Side-chain substitutions in a minibinder against an intracellular protease/amidase

The binder covered a mostly helical surface of its target, an intracellular protease/amidase. Alanines, a proline and an isoleucine made up the nonpolar middle of this patch, while histidine, arginine, asparagine and glutamine supplied polar groups around it. The structures described here were computed, and every effect on binding is likewise a prediction rather than a measurement.

Target sequence: MKKVAVLLAPGFEEAEAIVTLDILRRLHIDVETLACAESRAVVSYHDIPMVADSTLSERQQALFDAVVLPGGPQGSANLAANPAVIAFVARHDAAGKLICPICSAAARVLGAHGLLKGRRYVCSGDLWKAVPEGVYVDAPVVEDGNLISGKGLGHVFDFALTLSARLLGDDAPVREQAEHIYYPW

Starting sequence of the 89-residue minibinder: GLEDYSYNEETYRNPKLLLESFIDFAEDMLDSGDEGDTANGPSLEDYVDIAELALGVAEPHLRTVDSPELRARVERLQARAAELRARAQ

Folding the sequences together gives this model.
């Protein structure tokens, strides 16, 4: 069974996190939310208190098949400023696991720390203008090797379905799921 | 609620504070591994792996900050990581 970590820092974009988690779990993928804070309780970008399944520190040495990085202006800044997060992402990237930033996270978490490594990517708005590496591609979802990036909230379904297809190695159950939720994919 | 982000925003925008946080984190990982209660938790090698990754990510920031003191601290922690890895073998 494939296992996914969804990283929840204070201020995380709750819709990006929850839609991604919802789609993955509908496809029977094991999803664990990891609070990137002292406690499992994390307040989202729009002030929704959530309780994660675990803290990142409890899982610091675990290896997942994919790591999902939600956006949010403060959420992505808090991910980028947290060395435990960056070490976790770098370890998964070095192991060839899927690294999946959406919205601001590709620029702020990966780009700010040299973790794009010349790969193609997308992020929200014009954040790419301040990123000194990587190759910006303006598309809803961009895949390059083990990096899967999404532009933002309006494309979160495309992002989650693309990630799911990569994890399963099969588009058919993903297309069936998209039809089931009335999403053209 | 959102005022808690001001500390992280300050660190994110200050390259030296950010660099120091990576170095502090790496040292904390090496201390945890060295202190040795790994029976029901991560192995010494796990702690060393995480510390070395954090030090590797710090390297580009060292060039930006250009601090001989912080570079010396990174080098000492890299040497300590190597010594602990040898002990774990």
């Amino acid at each position: 069974m494939k296992k996914v970590a969804v990283l929840l820092a204070p201020g995380f974009e709750e819709a990006e996190a929850i839609v991604t988690l919802d789609i993955l779990r509908r496809l029977h993928i094991d999803v664990e939310t990891l609070a990137c804070a002292e406690s499992r309780a994390v307040v989202s970008y729009h002030d929704i208190p959530m309780v994660a399944d675990s803290t990142l520190s409890e899982r610091q040495q675990a290896l997942f098949d994919a790591v999902v990085l939600p956006g949010g202006p403060q959420g992505s800044a808090n991910l980028a400023a947290n060395p435990a997060v960056i070490a976790f992402v770098a370890r998964h990237d070095a192991a060839g696991k899927l690294i999946c930033p959406i919205c601001s996270a590709a620029a702020r978490v990966l780009g700010a720390h040299g973790l794009l490594k010349g790969r193609r990517y997308v992020c929200s708005g014009d954040l790419w203008k301040a990123v000194p590496e990587g190759v910006y591609v303006d598309a809803p979802v961009v895949e390059d090797g083990n990096l899967i990036s999404g532009k933002g909230l309006g494309h979160v379904f495309d992002f989650a379905l693309t990630l799911s297809a990569r994890l399963l190695g099969d588009d058919a159950p993903v297309r069936e799921q998209a039809e089931h939720i009335y999403y053209p994919w | 609620g959102l005022e808690d982000y001001s500390y992280n925003e300050e660190t994110y925008r200050n390259p030296k504070l950010l660099l120091e946080s990576f170095i502090d984190f790496a040292e904390d990982m090496l201390d945890s591994g060295d202190e040795g209660d790994t029976a029901n938790g991560p192995s010494l090698e796990d702690y060393v792996d995480i510390a070395e990754l954090a030090l590797g990510v710090a390297e580009p920031h060292l060039r930006t900050v250009d601090s001989p003191e912080l570079r010396a601290r990174v080098e000492r922690l890299q040497a300590r990581a190597a010594e602990l890895r040898a002990r774990a073998q």

In the starting complex, Tyr12 of the binder's first helix lay against target Ala77 and Ala80. From the second helix, Leu18, Ser21, Phe22 and Phe25 covered the target around Pro83, Ile86 and His113. From the third, Ile50, Leu53, Val57 and His61 ran from target Gln61 past Arg91 to His113. Each variant was made from the incumbent, meaning the best design up to that point, and was compared with it.

The first variant carried Asn8→Asp in the binder's N-terminal loop, where the asparagine grazed target Asn78 and Ala81. The substitution was predicted to be tolerated, and the starting design remained the incumbent. The variant could not be placed reliably on the target, so the contacts of the new carboxylate were unknown.

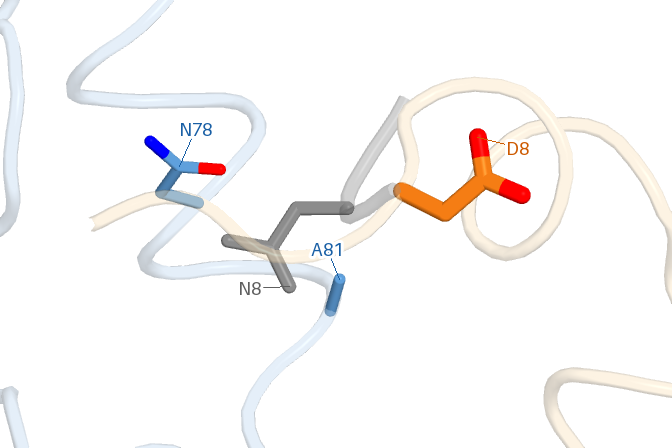
Asn8→Asp near target Asn78 and Ala81, with the old side chain in gray, the new one in orange and target residues in blue. Each close-up shows one of several predicted models, with close polar atoms joined by dashes; the text counts only contacts that most of the models share.

Phe22→Ile replaced a ring on the second helix that rested on target Pro83, Ile86 and His113. This was predicted to be damaging, and the phenylalanine stayed. No dependable model of the complex emerged, so poorer coverage of the patch by isoleucine was only a conjecture.

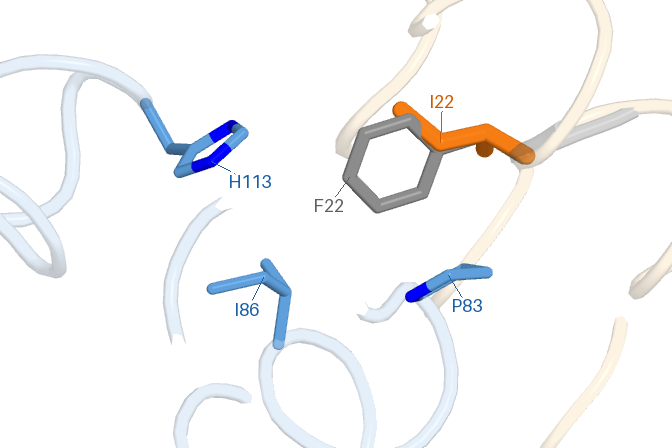
Phe22→Ile superimposed on the earlier design's pose, with target Pro83, Ile86 and His113.

In the third helix, Pro60→Tyr changed a residue that had no lasting contact with the target. The variant was predicted to be strongly advantageous and became the incumbent. The tyrosine lay against target His113 and Gly114, extending the interface onto a neighbouring loop. That added surface probably helped, as may the removal of a proline, which cannot donate the backbone hydrogen bond that a helix normally uses.

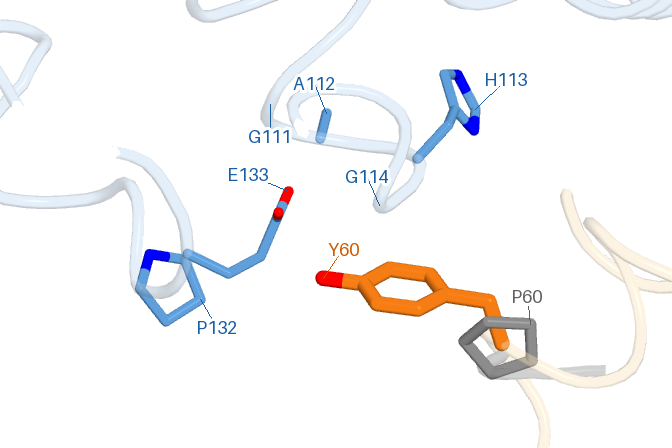
Pro60→Tyr with target Gly111 to Gly114, Pro132 and Glu133.

Phe22→Lys put a flexible, charged chain in place of the binder ring covering target Pro83, Ile86 and His113. It was predicted to be severely damaging and was not retained. The binder adopted a different pose, in which the lysine formed a hydrogen bond to the backbone of target Ala112. That bond apparently did not compensate for bringing a charge to a largely nonpolar patch.

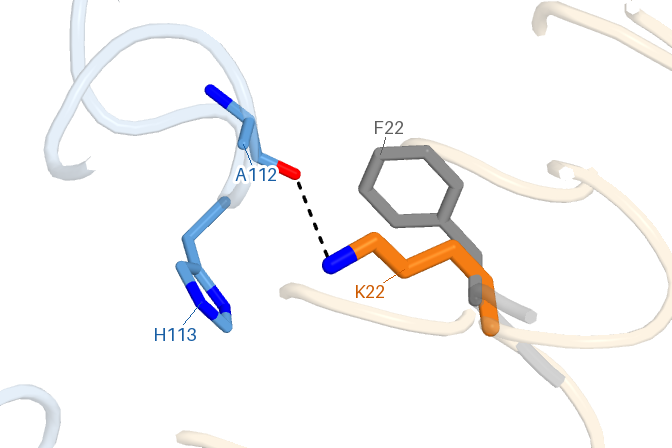
Phe22→Lys near target Ala112 and His113, with the old binder superimposed on the new pose.

Near the binder's N terminus, Leu2→Val shortened a side chain that only brushed target Ser57. The prediction was neutral, leaving the incumbent in place. Valine made no persistent contact, which suggested that little had depended on the leucine's reach.

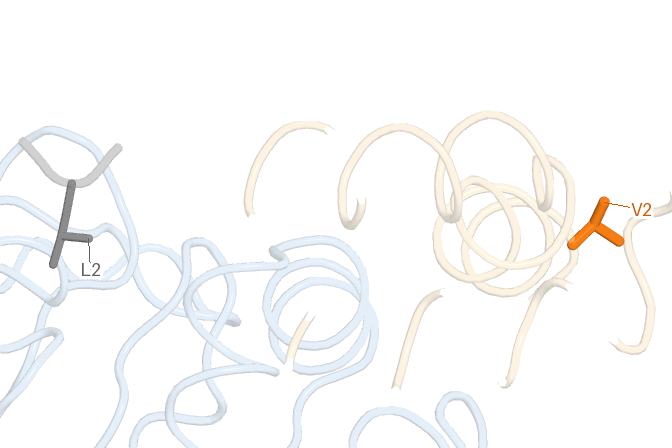
Leu2→Val, with the old binder superimposed on the new pose and no target residue near enough to draw.

Tyr7→Gln removed an aromatic ring from the same loop, where it had been in marginal contact with target Asn78. This substitution was predicted to be tolerated, though it was not carried forward. The glutamine found no steady partner on the target, and the ring had presumably contributed little.

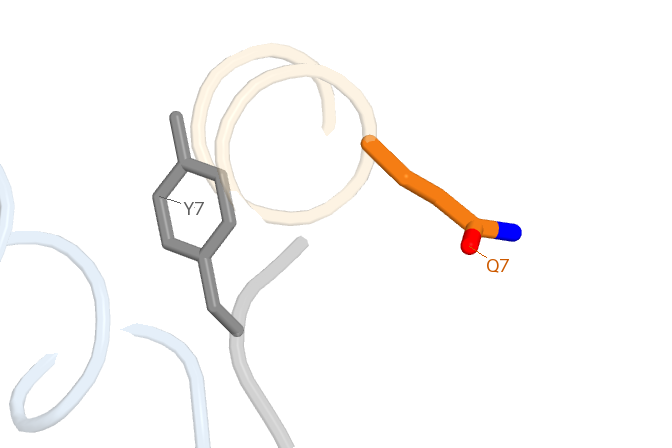
Tyr7→Gln, with the old binder overlaid on the new pose and no target residue in range.

The adjacent binder residue, changed by Ser6→Gly, lightly touched target Cys36, Ala37, Glu38 and Asn82. The predicted effect was highly damaging, and the serine was kept. The variant's position on the target was uncertain, and such faint contacts did not explain so large a loss. Glycine permits many more backbone conformations than serine and may have loosened the loop.

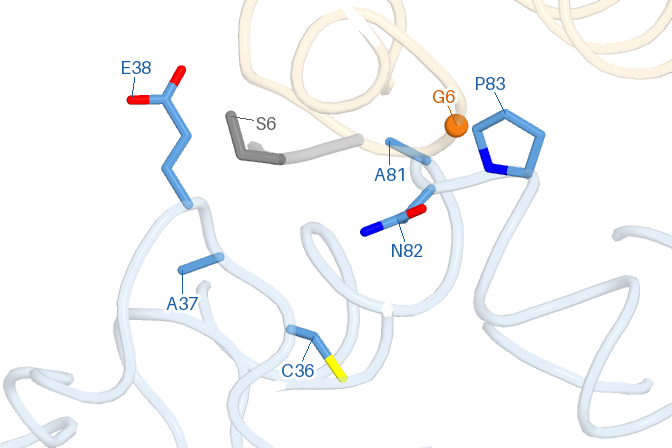
Ser6→Gly superimposed on the earlier design's pose, with target Cys36 to Glu38 and Ala81 to Pro83.

His61→Asn altered the residue of the third helix that was hydrogen-bonded to target His113. The variant was predicted to be severely damaging and was set aside. Asparagine only skimmed target Ala112 and His113, although binder Leu2 now settled against target Ser57. An amide can form hydrogen bonds, but this shorter side chain probably could not reach the position that the histidine ring had used.

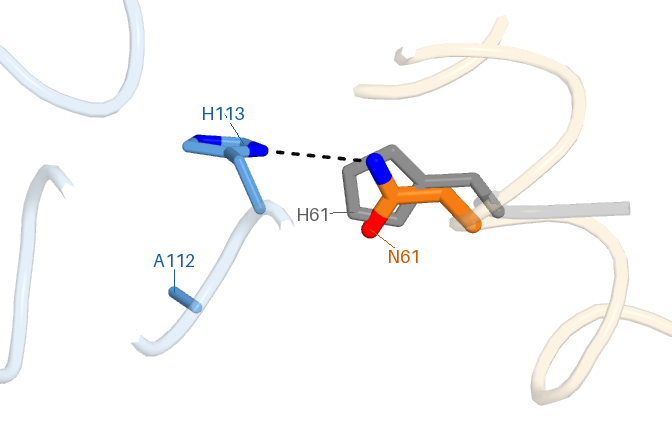
His61→Asn beside target Ala112 and His113.

On the first helix, Tyr12→Leu replaced a ring that, in the incumbent, leaned on target Ala80. The substitution was predicted to be advantageous, and the design carrying Pro60→Tyr/Tyr12→Leu became the incumbent. Leucine contacted target Ala77 and Ala81 as well as Ala80. A branched aliphatic side chain seemed to fit this cluster of methyl groups better than a flat ring with a polar tip.

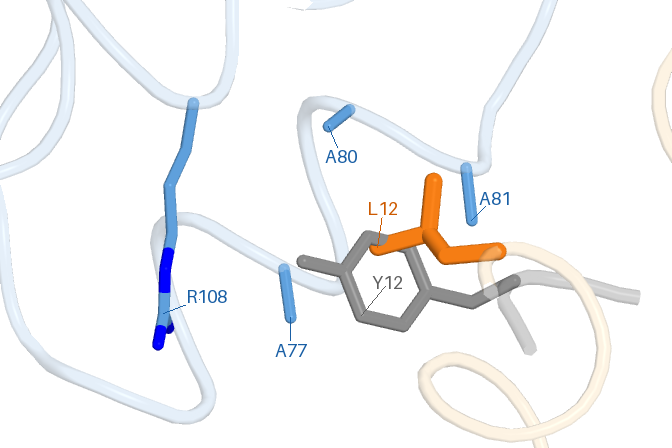
Tyr12→Leu with target Ala77, Ala80, Ala81 and Arg108.

His61→Lys exchanged the binder's hydrogen-bonding partner for target His113 for a longer, cationic residue. The change was predicted to be very damaging, so the histidine remained. Lysine nevertheless lay against target His113 and formed hydrogen bonds to it and to the backbone of Ala112, while binder Leu2 gained contact with target Val43. These contacts did not account for the loss. The rigid shape of histidine, or its usual lack of charge, may have mattered more than hydrogen bonding alone.

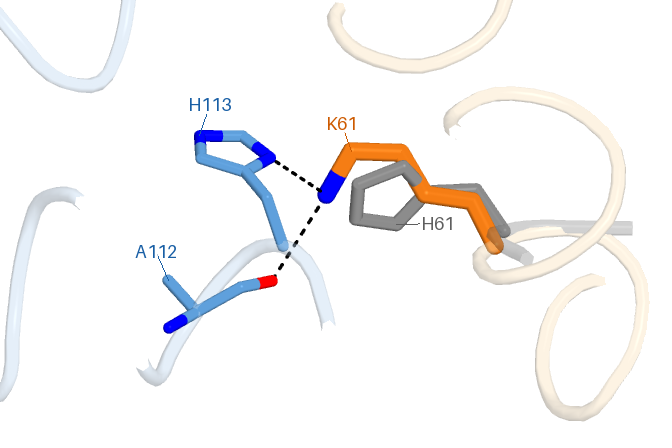
His61→Lys beside target Ala112 and His113.

Tyr60→Phe removed the hydroxyl from a binder ring that by then covered target His113, Gly114 and Glu133. It was predicted to be tolerated, and the incumbent kept its tyrosine. Phenylalanine met the same target residues, implying that the benefit at this position did not depend on the hydroxyl.

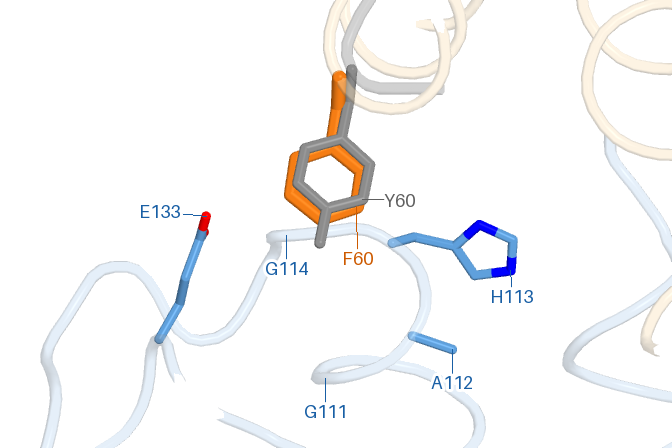
Tyr60→Phe with target Gly111 to Gly114 and Glu133.

Leu53→Ala trimmed a side chain of the third helix that sat against target Ala90 and Arg91. Predicted to be advantageous, it joined Tyr60 and Leu12 in a new incumbent. Alanine still touched both target residues, and binder Asp49 now also lay against target Arg91, while binder Tyr5 lost its contact with target Pro10. The smaller side chain may have let the helix sit more closely, bringing the acidic aspartate toward the arginine.

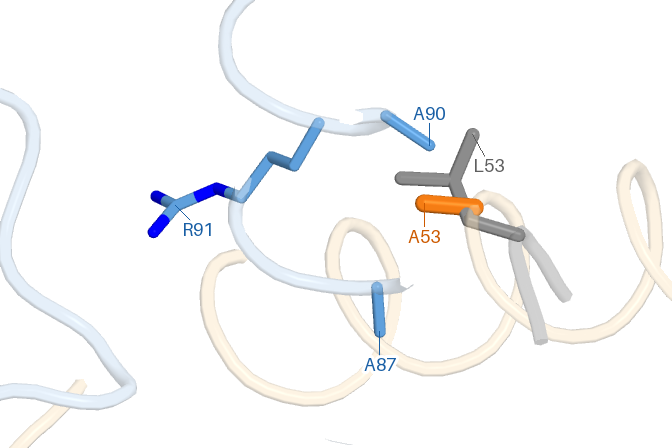
Leu53→Ala facing target Ala87, Ala90 and Arg91.

In the N-terminal loop, Tyr5→Phe changed a binder residue in slight contact with target Gln74. The predicted outcome was neutral, and the substitution was not adopted. Phenylalanine rested on target Pro73 and Arg108, but these new contacts at the rim of the site appeared to bring no net gain.

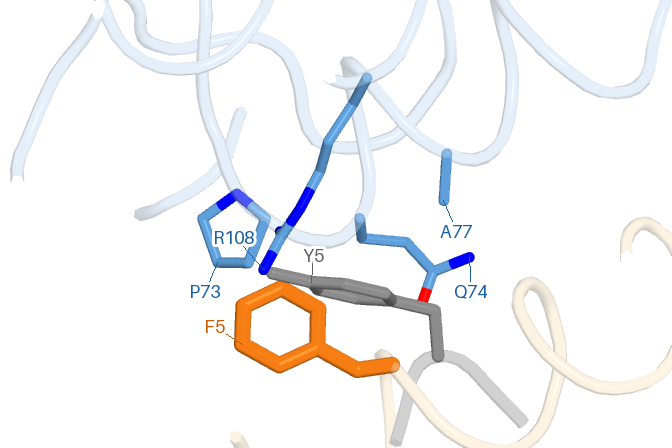
Tyr5→Phe with target Pro73, Gln74, Ala77 and Arg108.

Gly1→Glu added an acidic side chain to the binder's first residue, which had no stable contact with the target. The added charge was predicted to be tolerated, and the incumbent stood. Glutamate did not engage the target either and probably remained in solvent.

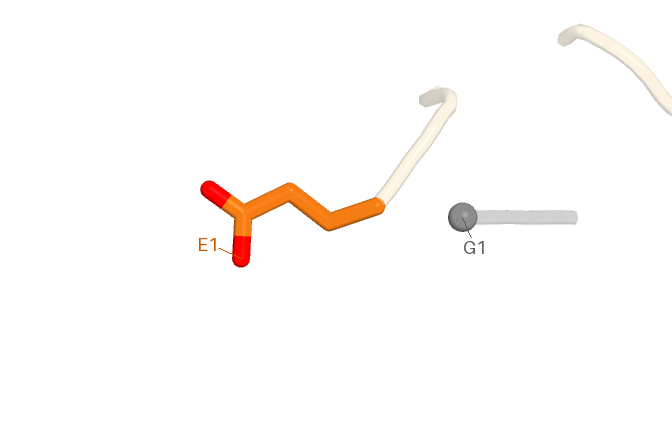
Gly1→Glu, with no target residue close enough to be shown.

Phe22→Val placed a small, branched residue where the binder's ring spanned target Pro83, Ile86 and His113. This variant was predicted to be tolerated but did not displace the incumbent. Valine reached only target Pro83, against which binder Ser21 now also packed. An aromatic ring therefore seemed dispensable in this design. The contacts did not explain why the similar isoleucine had fared worse, although it had been tried before Tyr60, Leu12 and Ala53 were present, and the later interface may have been more forgiving.

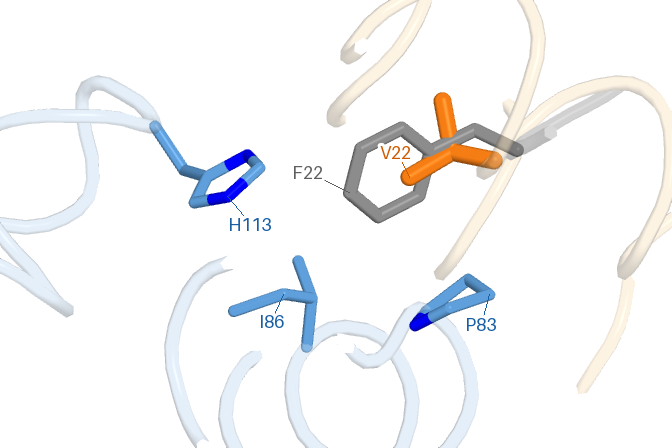
Phe22→Val with target Pro83, Ile86 and His113.

On the third helix, Tyr47→Phe modified a ring lying against target Gln61. Its effect was predicted to be neutral, and tyrosine was retained. Phenylalanine preserved the contact, which presumably came from the ring that the two residues share.

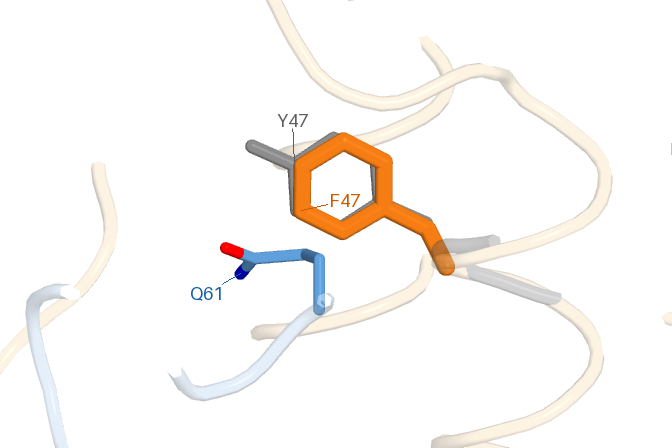
Tyr47→Phe beside target Gln61.

Asn8→Gln lengthened a binder side chain that, in this incumbent, was hydrogen-bonded to target Asn78 and nestled against both Asn78 and Ala81. The longer amide was predicted to be tolerated, without being carried forward. Glutamine kept only the contact with target Ala81, so the hydrogen bond appeared to be worth little, as is common for exposed bonds that compete with water.

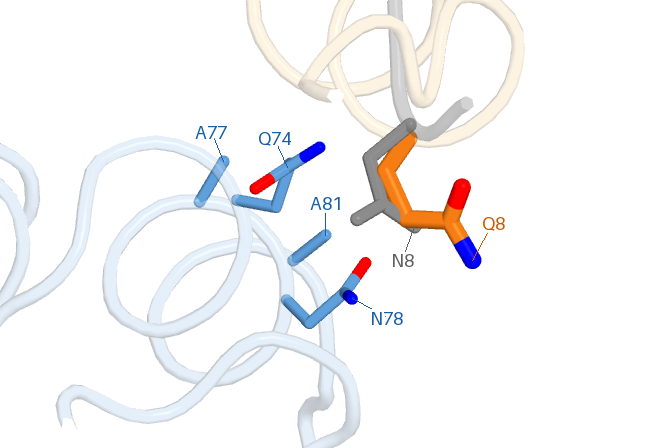
Asn8→Gln with target Gln74, Ala77, Asn78 and Ala81.

Tyr7→Thr put a small polar residue in place of the binder ring that grazed target Ala77 and Asn78. The prediction was again neutral, and the incumbent was unchanged. Threonine had no consistent contact with the target, while binder Tyr60 regained contact with target Glu133. Together with the glutamine variant, this suggested that position 7 contributed little to the interface.

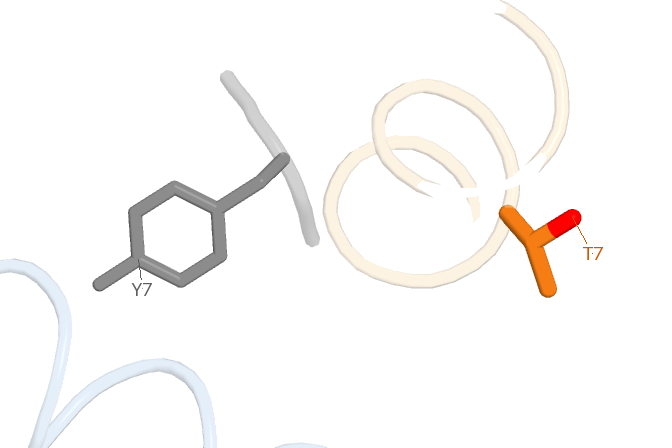
Tyr7→Thr, with the old binder overlaid on the new pose and no target residue near enough to draw.

The best design of the series thus carried Tyr12→Leu/Leu53→Ala/Pro60→Tyr. Relative to the start, the combination was predicted to be strongly advantageous, and its interface was modelled with confidence.

Final sequence: GLEDYSYNEETLRNPKLLLESFIDFAEDMLDSGDEGDTANGPSLEDYVDIAEAALGVAEYHLRTVDSPELRARVERLQARAAELRARAQ

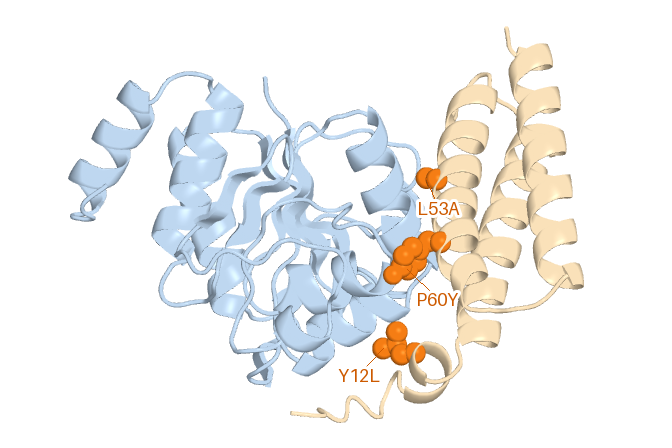
The final complex, with the target in pale blue, the binder in pale orange and the side chains that differ from the start as orange spheres.

Overall, the predictions favored a binder that surrounded target His113 and matched the alanine-rich helices with nonpolar side chains of suitable size. Binder Leu18, Phe22, Val57, Tyr60 and His61 all met that histidine. Position 60 did well with an aromatic ring, either tyrosine or phenylalanine, whereas neither replacement tried at position 61 could stand in for histidine. Leucine was preferred to tyrosine at position 12, over target Ala77, Ala80 and Ala81, and alanine to leucine at position 53, opposite target Ala90 and Arg91. Position 22 accepted phenylalanine or, in the final background, valine. Binder Phe25, Pro42, Asp49 and Ile50, and a salt bridge from binder Asp46 to target Arg91, also formed part of the modelled interface but were never varied.

The predictions disfavored proline at binder position 60, asparagine or lysine at 61, glycine at 6 and lysine at 22, as well as isoleucine at 22 in the starting background. They were indifferent to the substitutions tried at positions 1, 2, 5, 7, 8 and 47. What they favored on this surface was a close fit of shape, which the extra hydrogen bonds of a long, charged side chain did not replace.